The starting design is an antibody Fv modelled against thioredoxin from Betaproteobacteria, with both its heavy chain (HC) and light chain (LC) resting on a patch of loops and nearby helix and strand residues.

Target sequence: MDSPPLHLICLCAAWCGTCRDYAAVMDALRAEFPALRFSWVDVEDQADLVDPVDINDFPTLLITRDGQPVFFGILRPQADALRRLIQSQLADMPAPLTDADAVGLAQRLRDLL

Starting design: VH: QVQLLESGAELARPGASVKLSCKASGYTFTDYEMQWVRQRPGQGLEWIGAIDPKRGKTRYSQKFKGKATLTADTSSSTASMQLSSLASEDSAVYYCARVDGYPRYWGQGTSVTVSS VL: DIQMTQSPSSLSASLGGKVTITCKANQDIYYKLAWYQHKPGKGPRLLIYYADNRASGISSRFSGSGSGRDYSFSISNLEPEDAATYYCLQDSIKSVTFGGGTKLEIK

This is the structural model for those sequences.
Amino acid sequence: MDSPPLHLICLCAAWCGTCRDYAAVMDALRAEFPALRFSWVDVEDQADLVDPVDINDFPTLLITRDGQPVFFGILRPQADALRRLIQSQLADMPAPLTDADAVGLAQRLRDLL
Amino acid sequence: QVQLLESGAELARPGASVKLSCKASGYTFTDYEMQWVRQRPGQGLEWIGAIDPKRGKTRYSQKFKGKATLTADTSSSTASMQLSSLASEDSAVYYCARVDGYPRYWGQGTSVTVSS
Amino acid sequence: DIQMTQSPSSLSASLGGKVTITCKANQDIYYKLAWYQHKPGKGPRLLIYYADNRASGISSRFSGSGSGRDYSFSISNLEPEDAATYYCLQDSIKSVTFGGGTKLEIK
Repeated sequence: MDSPPLHLICLCAAWCGTCRDYAAVMDALRAEFPALRFSWVDVEDQADLVDPVDINDFPTLLITRDGQPVFFGILRPQADALRRLIQSQLADMPAPLTDADAVGLAQRLRDLL
Repeated sequence: QVQLLESGAELARPGASVKLSCKASGYTFTDYEMQWVRQRPGQGLEWIGAIDPKRGKTRYSQKFKGKATLTADTSSSTASMQLSSLASEDSAVYYCARVDGYPRYWGQGTSVTVSS
Repeated sequence: DIQMTQSPSSLSASLGGKVTITCKANQDIYYKLAWYQHKPGKGPRLLIYYADNRASGISSRFSGSGSGRDYSFSISNLEPEDAATYYCLQDSIKSVTFGGGTKLEIK
């Protein structure tokens, strides 16, 4: 069947205080954008996939289009902020990131997710 | 309603150890991180460390590594902090706090006095 | 470790006035800054989280702003109950750090 237009992946740890807020934001946006895929990756459960990347804090958001990273970074847990980012990605369809960490992480997570 | 009941005041001699407890109620204990904070007389708030009670994983301020040991007992919904090798500088009020985004629900504090 | 420099360490202000307190981090903390009120004999009270979000039940007289390394907190239309010590807090996977505190007196 068809690939989703975008896949939003939140990288977080269960003990991280802001991760619950991110989960709530993603749930709200999942209802608003039913064609998109939303996934949660616990970085301690998936350490072998995430540890090669130097992530300085959590939560961290990875967005892929056709398996290619188009956003990798920290975005505050606000629905309006995430909505604007989603809409920009769908409208502008920017070129994939070339950052080796983002590309490698996206490839490793593709098989898991 | 969320409540954090801290153990009673402690009087200790230099070099001793004490164990402070924080009994939680009104929520699912394993769903939320617990943090510990102190305030020495006339000083500001200092973060000590945090524990994920579900996995038992801890993280500490560099200053308190080796001084504080955090544990959690899920069967009694109680977080504990052991302070070792007490010195007069450890005399303070110690708080536990449950994290909801940030530390939001606080115990009333446990006084620890270290004197010879 | 992340260091937080909070200014000023104390201030005095009149009823109905406005005060502004700042915190500066030694590295980017993005949006992950909170502000607390602390009165003797009570646990700290969360006022602002994520730099500019008021906690539930907190008056609109309290506000926060900032990004990156530089953050500000303001109280407008000061009331006698605002006399307290105020702290910023940053929370990251590496550490949690309070600012040094600001003691506010209402005259």

Numbering is sequential along each chain, and residues without an HC or LC label belong to the target. HC Asp31 and Tyr32 meet Arg20, HC Asp52 lies against Trp15, and HC Arg55 and Lys57 form salt bridges with the acidic cluster of Asp42, Glu44 and Asp45. LC Lys32 and Ile93 engage the loop around Asp57, while LC tyrosines cover Thr18, Asp21, Ile74, Arg76 and Pro77.

All structures and outcomes here are computed predictions, untested by experiment. Each trial modifies the baseline, the best design so far.

## Trial 1

Is HC D52N + LC Y31N an upgrade over the baseline for binding?

Result: No, it's a large predicted downgrade. HC Asp52 originally touches Trp15, and LC Tyr31 lies against Arg76 and Pro77. With asparagine at both positions, the antibody has no reliable placement, so contacts cannot explain the loss.

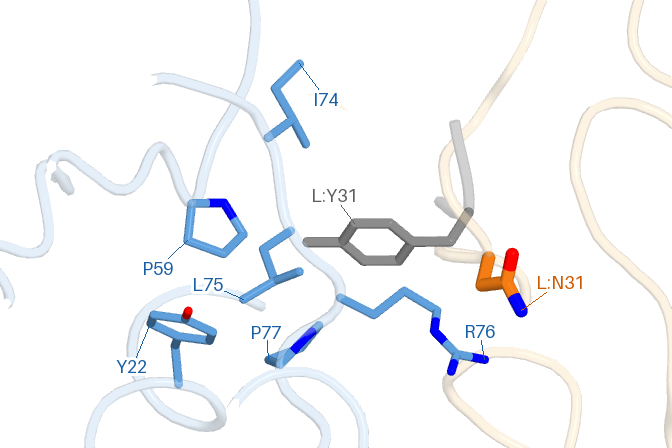
LC Y31N near Ile74, Arg76 and Pro77, with the old side chain gray, the new one orange and target residues blue. Dashes in these pictures mark polar contacts in a single prediction; a bond that most other predictions lack is treated as absent in the text.

## Trial 2

Would HC R59L + HC G101T + LC D52Y be worth keeping?

Result: No, predicted binding declines sharply. The replacements remove LC Asp52's salt bridge partner charge for Arg76, neutralize HC Arg59 near Trp15, and add bulk at HC Gly101 beside Gly17 and Thr18. No dependable pose emerges to separate these effects.

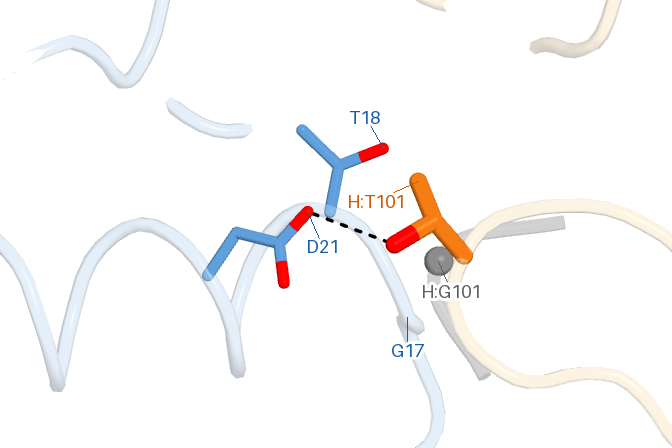
HC G101T beside Gly17, Thr18 and Asp21.

## Trial 3

Does HC Y102G + LC Y31N improve binding?

Result: No, the prediction is a major regression. Two aromatic rings go: HC Tyr102 has no consistent target contact, while LC Tyr31 covers Arg76 and Pro77. The new pose is too uncertain to interpret.

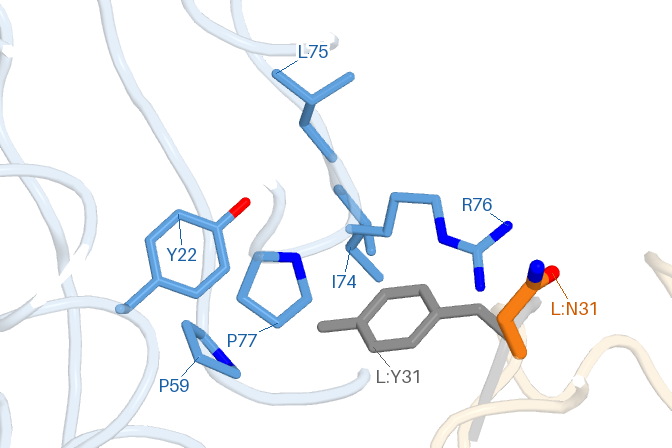
LC Y31N laid onto the earlier design's pose, near Ile74, Arg76 and Pro77.

## Trial 4

Is HC Y102G + HC P103R + LC Y31N an upgrade?

Result: Yes, it's a large predicted upgrade, and all three replacements enter the baseline. HC Pro103 makes no lasting contact, but arginine there forms a salt bridge with Asp21. HC Gly102 grazes Thr18 and Asp21, and LC Asn31 keeps contact with Arg76 but not Pro77. Elsewhere, HC Asp100 pairs with Arg20, despite approaching the like-charged Asp21, and LC Lys32 reaches Pro77. Arg76 loses its bonds to LC Tyr50 and Asp52.

Only HC P103R separates this variant from trial 3, so it makes the difference in this background, probably by giving Asp21 a positive partner.

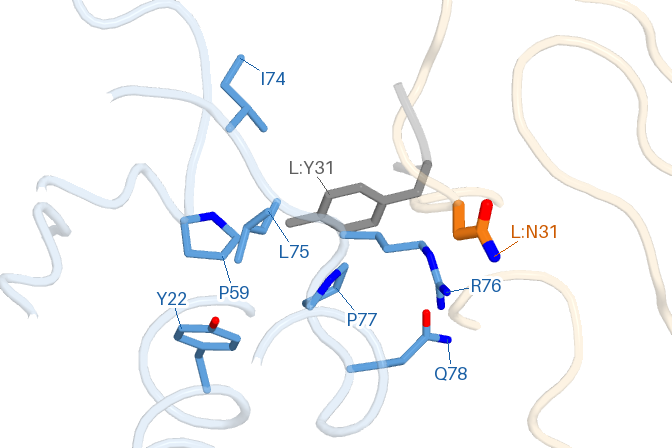
LC Y31N beside Arg76, Pro77 and Gln78.

## Trial 5

Would HC V99E + LC D91H be worth adopting?

Result: Yes, predicted binding improves greatly, and both replacements are carried forward. HC Val99 only brushes Arg20, whereas glutamate can accept a hydrogen bond and finds one on the Gly17 backbone. LC Asp91 lightly touches Asp57; histidine grazes both it and Thr18, and LC Lys32 settles against Asp57. The new bond and the removal of an acid near Asp57 may both help.

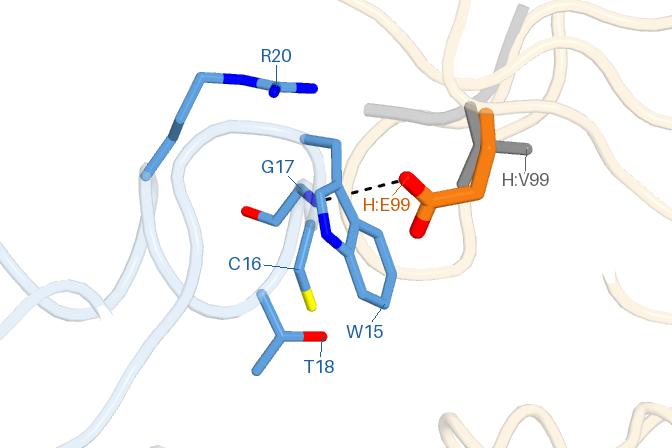
HC V99E near Trp15, Gly17 and Arg20.

## Trial 6

Does HC D100K + LC Y50K improve binding?

Result: No, it's a severe regression in the prediction, with no trustworthy pose. Lysine reverses the charge that pairs HC Asp100 with Arg20. The other lysine replaces LC Tyr50, which lies against Thr18, Asp21 and Pro77 and hydrogen bonds to the first two. Either loss could be costly.

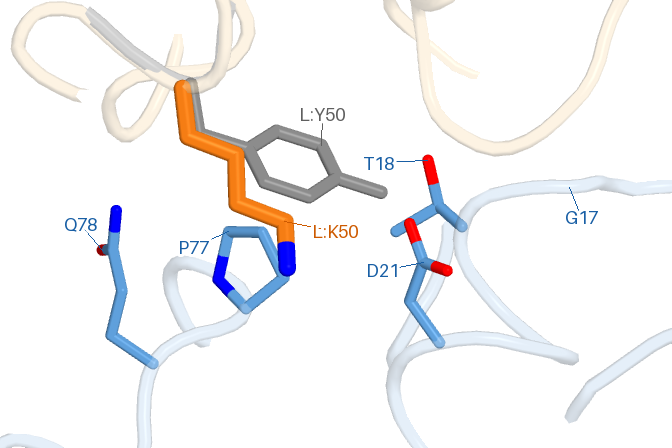
LC Y50K laid onto the earlier design's pose, near Thr18, Asp21 and Pro77.

## Trial 7

Is HC Y32K + HC R55I an upgrade over the baseline?

Result: No, it's a steep predicted downgrade. HC Tyr32's packing against Arg20 gives way to two neighboring positive charges. HC Ile55 merely skims Trp15, losing arginine's contact with Glu44 and salt bridge to Asp45. A new bridge from HC Glu99 to Arg20 apparently cannot compensate.

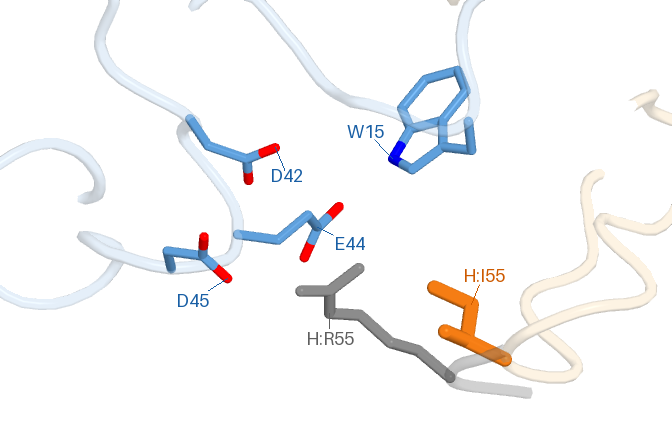
HC R55I with Trp15, Asp42, Glu44 and Asp45.

## Trial 8

Would HC D31S + HC Y32E + HC R59G be worth keeping?

Result: No, modelled binding falls substantially. Arg20 loses its hydrogen bond to the HC Asp31 backbone and its packing with HC Tyr32, while HC position 59 stays peripheral. The pose shifts, adding contacts along Trp15 to Gly17 but breaking the salt bridges to Glu44 and Asp45, seemingly a poor exchange.

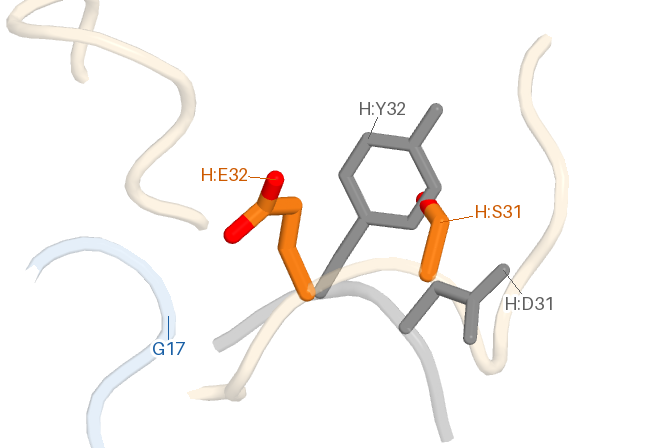
HC D31S + HC Y32E near Gly17, with the old binder laid onto the new pose.

## Trial 9

Does LC Y30S + LC N53Q represent an improvement?

Result: No, a large regression is predicted. LC Tyr30 rests on Ile74 and Arg76, which the small serine hardly reaches, and LC Gln53 loses asparagine's faint contact with Gln78. Reduced packing is a plausible cause, though HC Glu99 also loses its bond to Gly17.

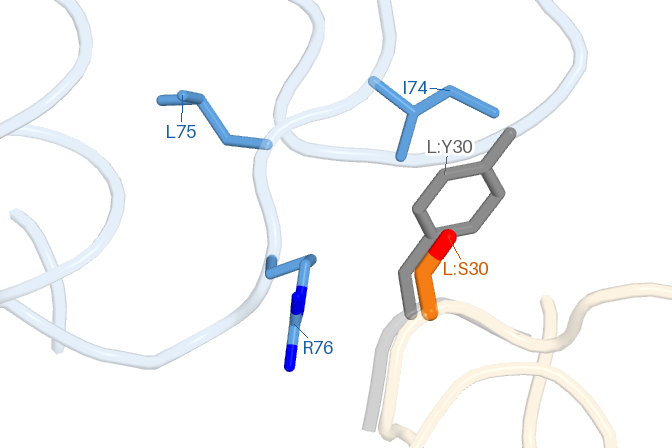
LC Y30S beside Ile74, Leu75 and Arg76.

## Trial 10

Is HC Y32R + HC E33D + LC H91F an upgrade?

Result: No, it's a predicted sideways move, and the baseline stays. HC Arg32 still lies against Arg20 despite their like charges, HC Asp33 preserves glutamate's contact with Trp15, and LC Phe91 remains marginal. HC Arg59 gains packing with Trp15, perhaps offsetting the lost bridge between HC Asp100 and Arg20.

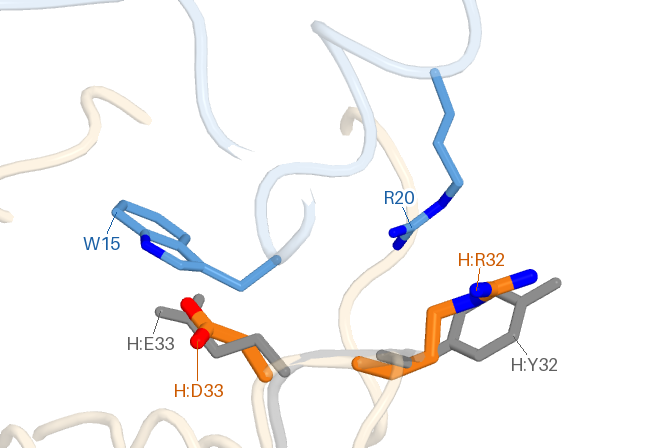
HC Y32R + HC E33D with Trp15 and Arg20.

## Trial 11

Would LC K32N + LC Y50E be worth adopting?

Result: No, expected binding drops sharply. The shorter, neutral LC Asn32 loses lysine's salt bridge to Asp57 and hydrogen bond to the Phe58 backbone. LC Glu50 trades tyrosine's packing and hydrogen bonds for a negative charge beside Asp21. Both look poorly matched to these acidic sites.

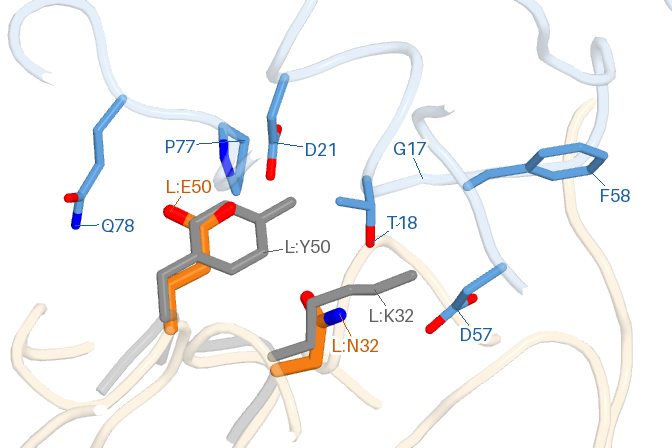
LC K32N + LC Y50E among Thr18, Asp21, Asp57, Phe58 and Pro77.

## Trial 12

Does HC E99I + LC Y30N improve binding?

Result: No, it's a major computed regression. Isoleucine cannot make HC Glu99's side-chain hydrogen bond to Gly17, and asparagine lacks the ring that LC Tyr30 sets against Ile74 and Arg76. Without a reliable pose, these remain possible explanations.

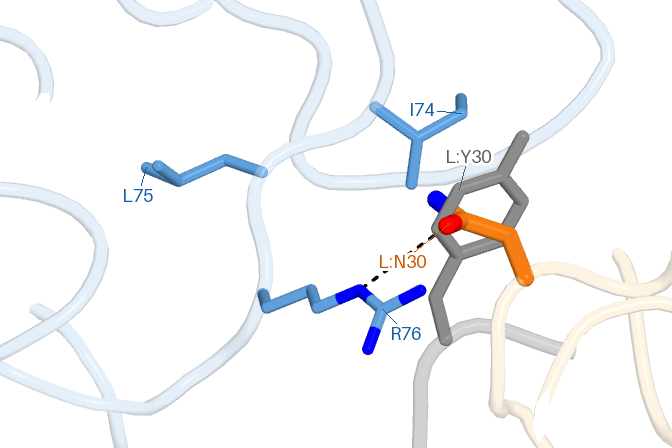
LC Y30N near Ile74, Leu75 and Arg76.

## Trial 13

Is HC D31S + HC E33D + LC Y50S an upgrade?

Result: No, it's a large predicted downgrade, with no settled pose. In the baseline, HC Asp31 meets Arg20, HC Glu33 meets Trp15, and LC Tyr50 spans Thr18, Asp21 and Pro77. HC E33D is tolerated in trial 10, which tentatively points to the serines.

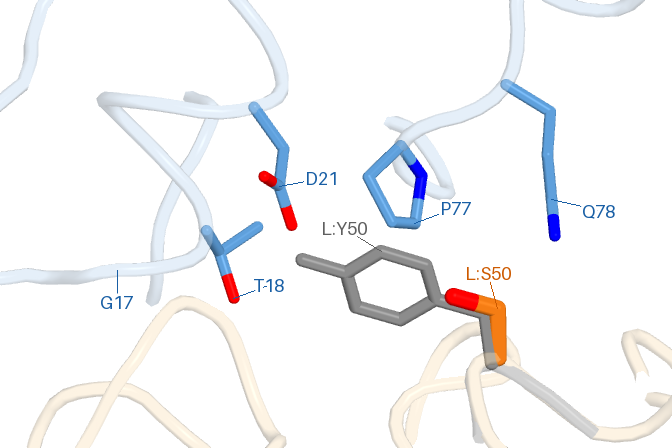
LC Y50S laid onto the earlier design's pose, beside Thr18, Asp21 and Pro77.

## Trial 14

Would HC R103T + LC K32L be worth keeping?

Result: No, predicted binding declines steeply. HC Thr103 loses arginine's salt bridge to Asp21. LC Leu32 retains contact with Pro77 but gives up lysine's bonds to Asp57 and Phe58. Leaving both acids without these positive partners probably explains the decline.

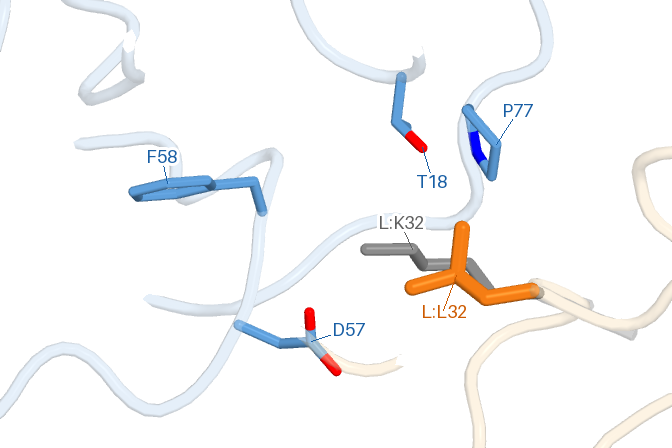
LC K32L with Thr18, Asp57, Phe58 and Pro77.

## Trial 15

Does HC R59L + LC Y30T represent an improvement?

Result: No, modelled binding regresses badly. HC Leu59 loses only a glancing contact with Trp15, while LC Thr30 just skims the Ile74 and Arg76 surface that tyrosine covers. LC Lys32 also loses packing with Thr18 and Asp57, suggesting a wider loosening.

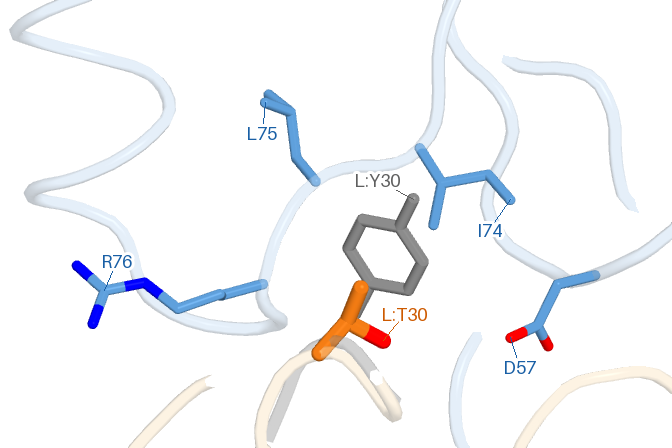
LC Y30T near Asp57, Ile74 and Arg76.

## Trial 16

Is HC Y32D + HC R55N an upgrade over the baseline?

Result: No, it's a predicted downgrade, though milder than trial 7 at the same positions. HC Asp32 replaces tyrosine's packing with a salt bridge to Arg20, which may soften the loss. However, HC Asn55 abandons Glu44 and Asp45, HC Asp100 loses its bridge to Arg20, and HC Glu99 releases Gly17.

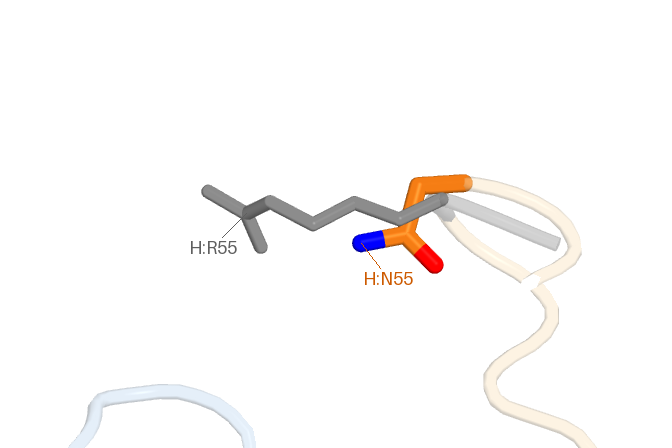
HC R55N, with the old binder laid onto the new pose and no target residue close enough to draw.

## Trial 17

Would HC E99V + LC Y30N be worth adopting?

Result: No, predicted binding falls greatly, and the pose is uncertain. As in trial 12, the glutamate that bonds to Gly17 and the ring covering Ile74 and Arg76 disappear together. Earlier baselines accommodate HC Val99, hinting that LC Y30N contributes, though neither is tested alone.

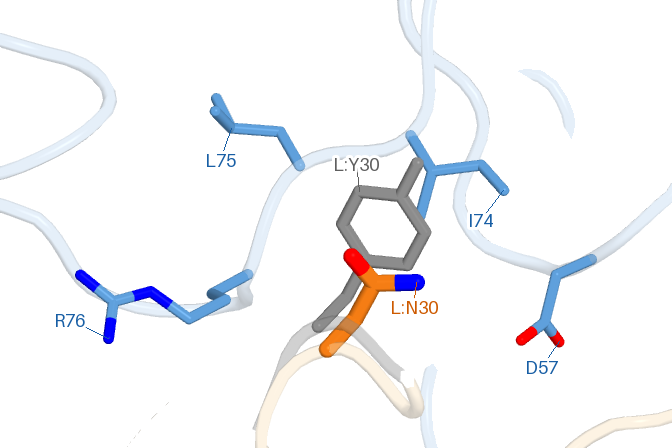
LC Y30N beside Asp57, Ile74 and Arg76.

## What this target wants

The best design comes from trial 5 and is predicted to bind far better than the start. It carries HC V99E + HC Y102G + HC P103R + LC Y31N + LC D91H.

Final design: VH: QVQLLESGAELARPGASVKLSCKASGYTFTDYEMQWVRQRPGQGLEWIGAIDPKRGKTRYSQKFKGKATLTADTSSSTASMQLSSLASEDSAVYYCAREDGGRRYWGQGTSVTVSS VL: DIQMTQSPSSLSASLGGKVTITCKANQDIYNKLAWYQHKPGKGPRLLIYYADNRASGISSRFSGSGSGRDYSFSISNLEPEDAATYYCLQHSIKSVTFGGGTKLEIK

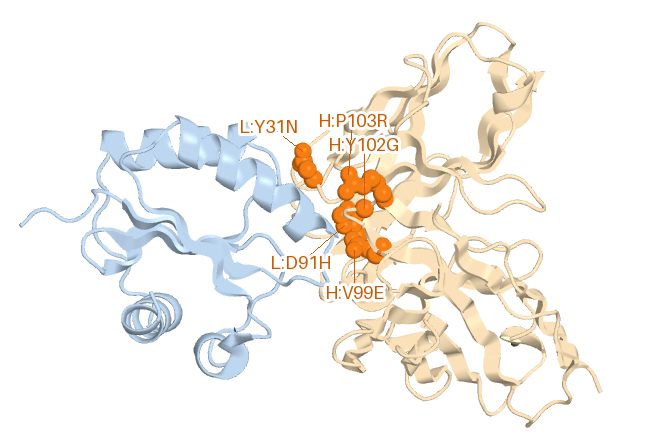
The final complex, with the target pale blue, the binder pale orange and side chains that differ from the start as orange spheres.

The predictions favor long, positive side chains facing the target's acids: HC Arg103 at Asp21, LC Lys32 at Asp57, and HC Arg55 and Lys57 at Asp45 and Glu44. LC Lys94 adds a bridge to Asp54. HC Arg103 has the most direct support, since the other preferences are inferred from contacts and combined replacements.

Around Gly17 and Arg20, they favor acids, with HC Glu99 accepting a backbone hydrogen bond and HC Asp100 forming a salt bridge. They also favor tyrosine at LC 30, covering Ile74 and Arg76, and at LC 50, spanning Thr18, Asp21 and Pro77. LC Ile93, never varied, supplies packing against Trp15 and the Asp57 loop.

HC 32, HC 33 and LC 91 show some tolerance for change. The predictions argue against shrinking the two LC tyrosines, neutralizing the positive salt bridge partners, or putting a charged residue at LC 50.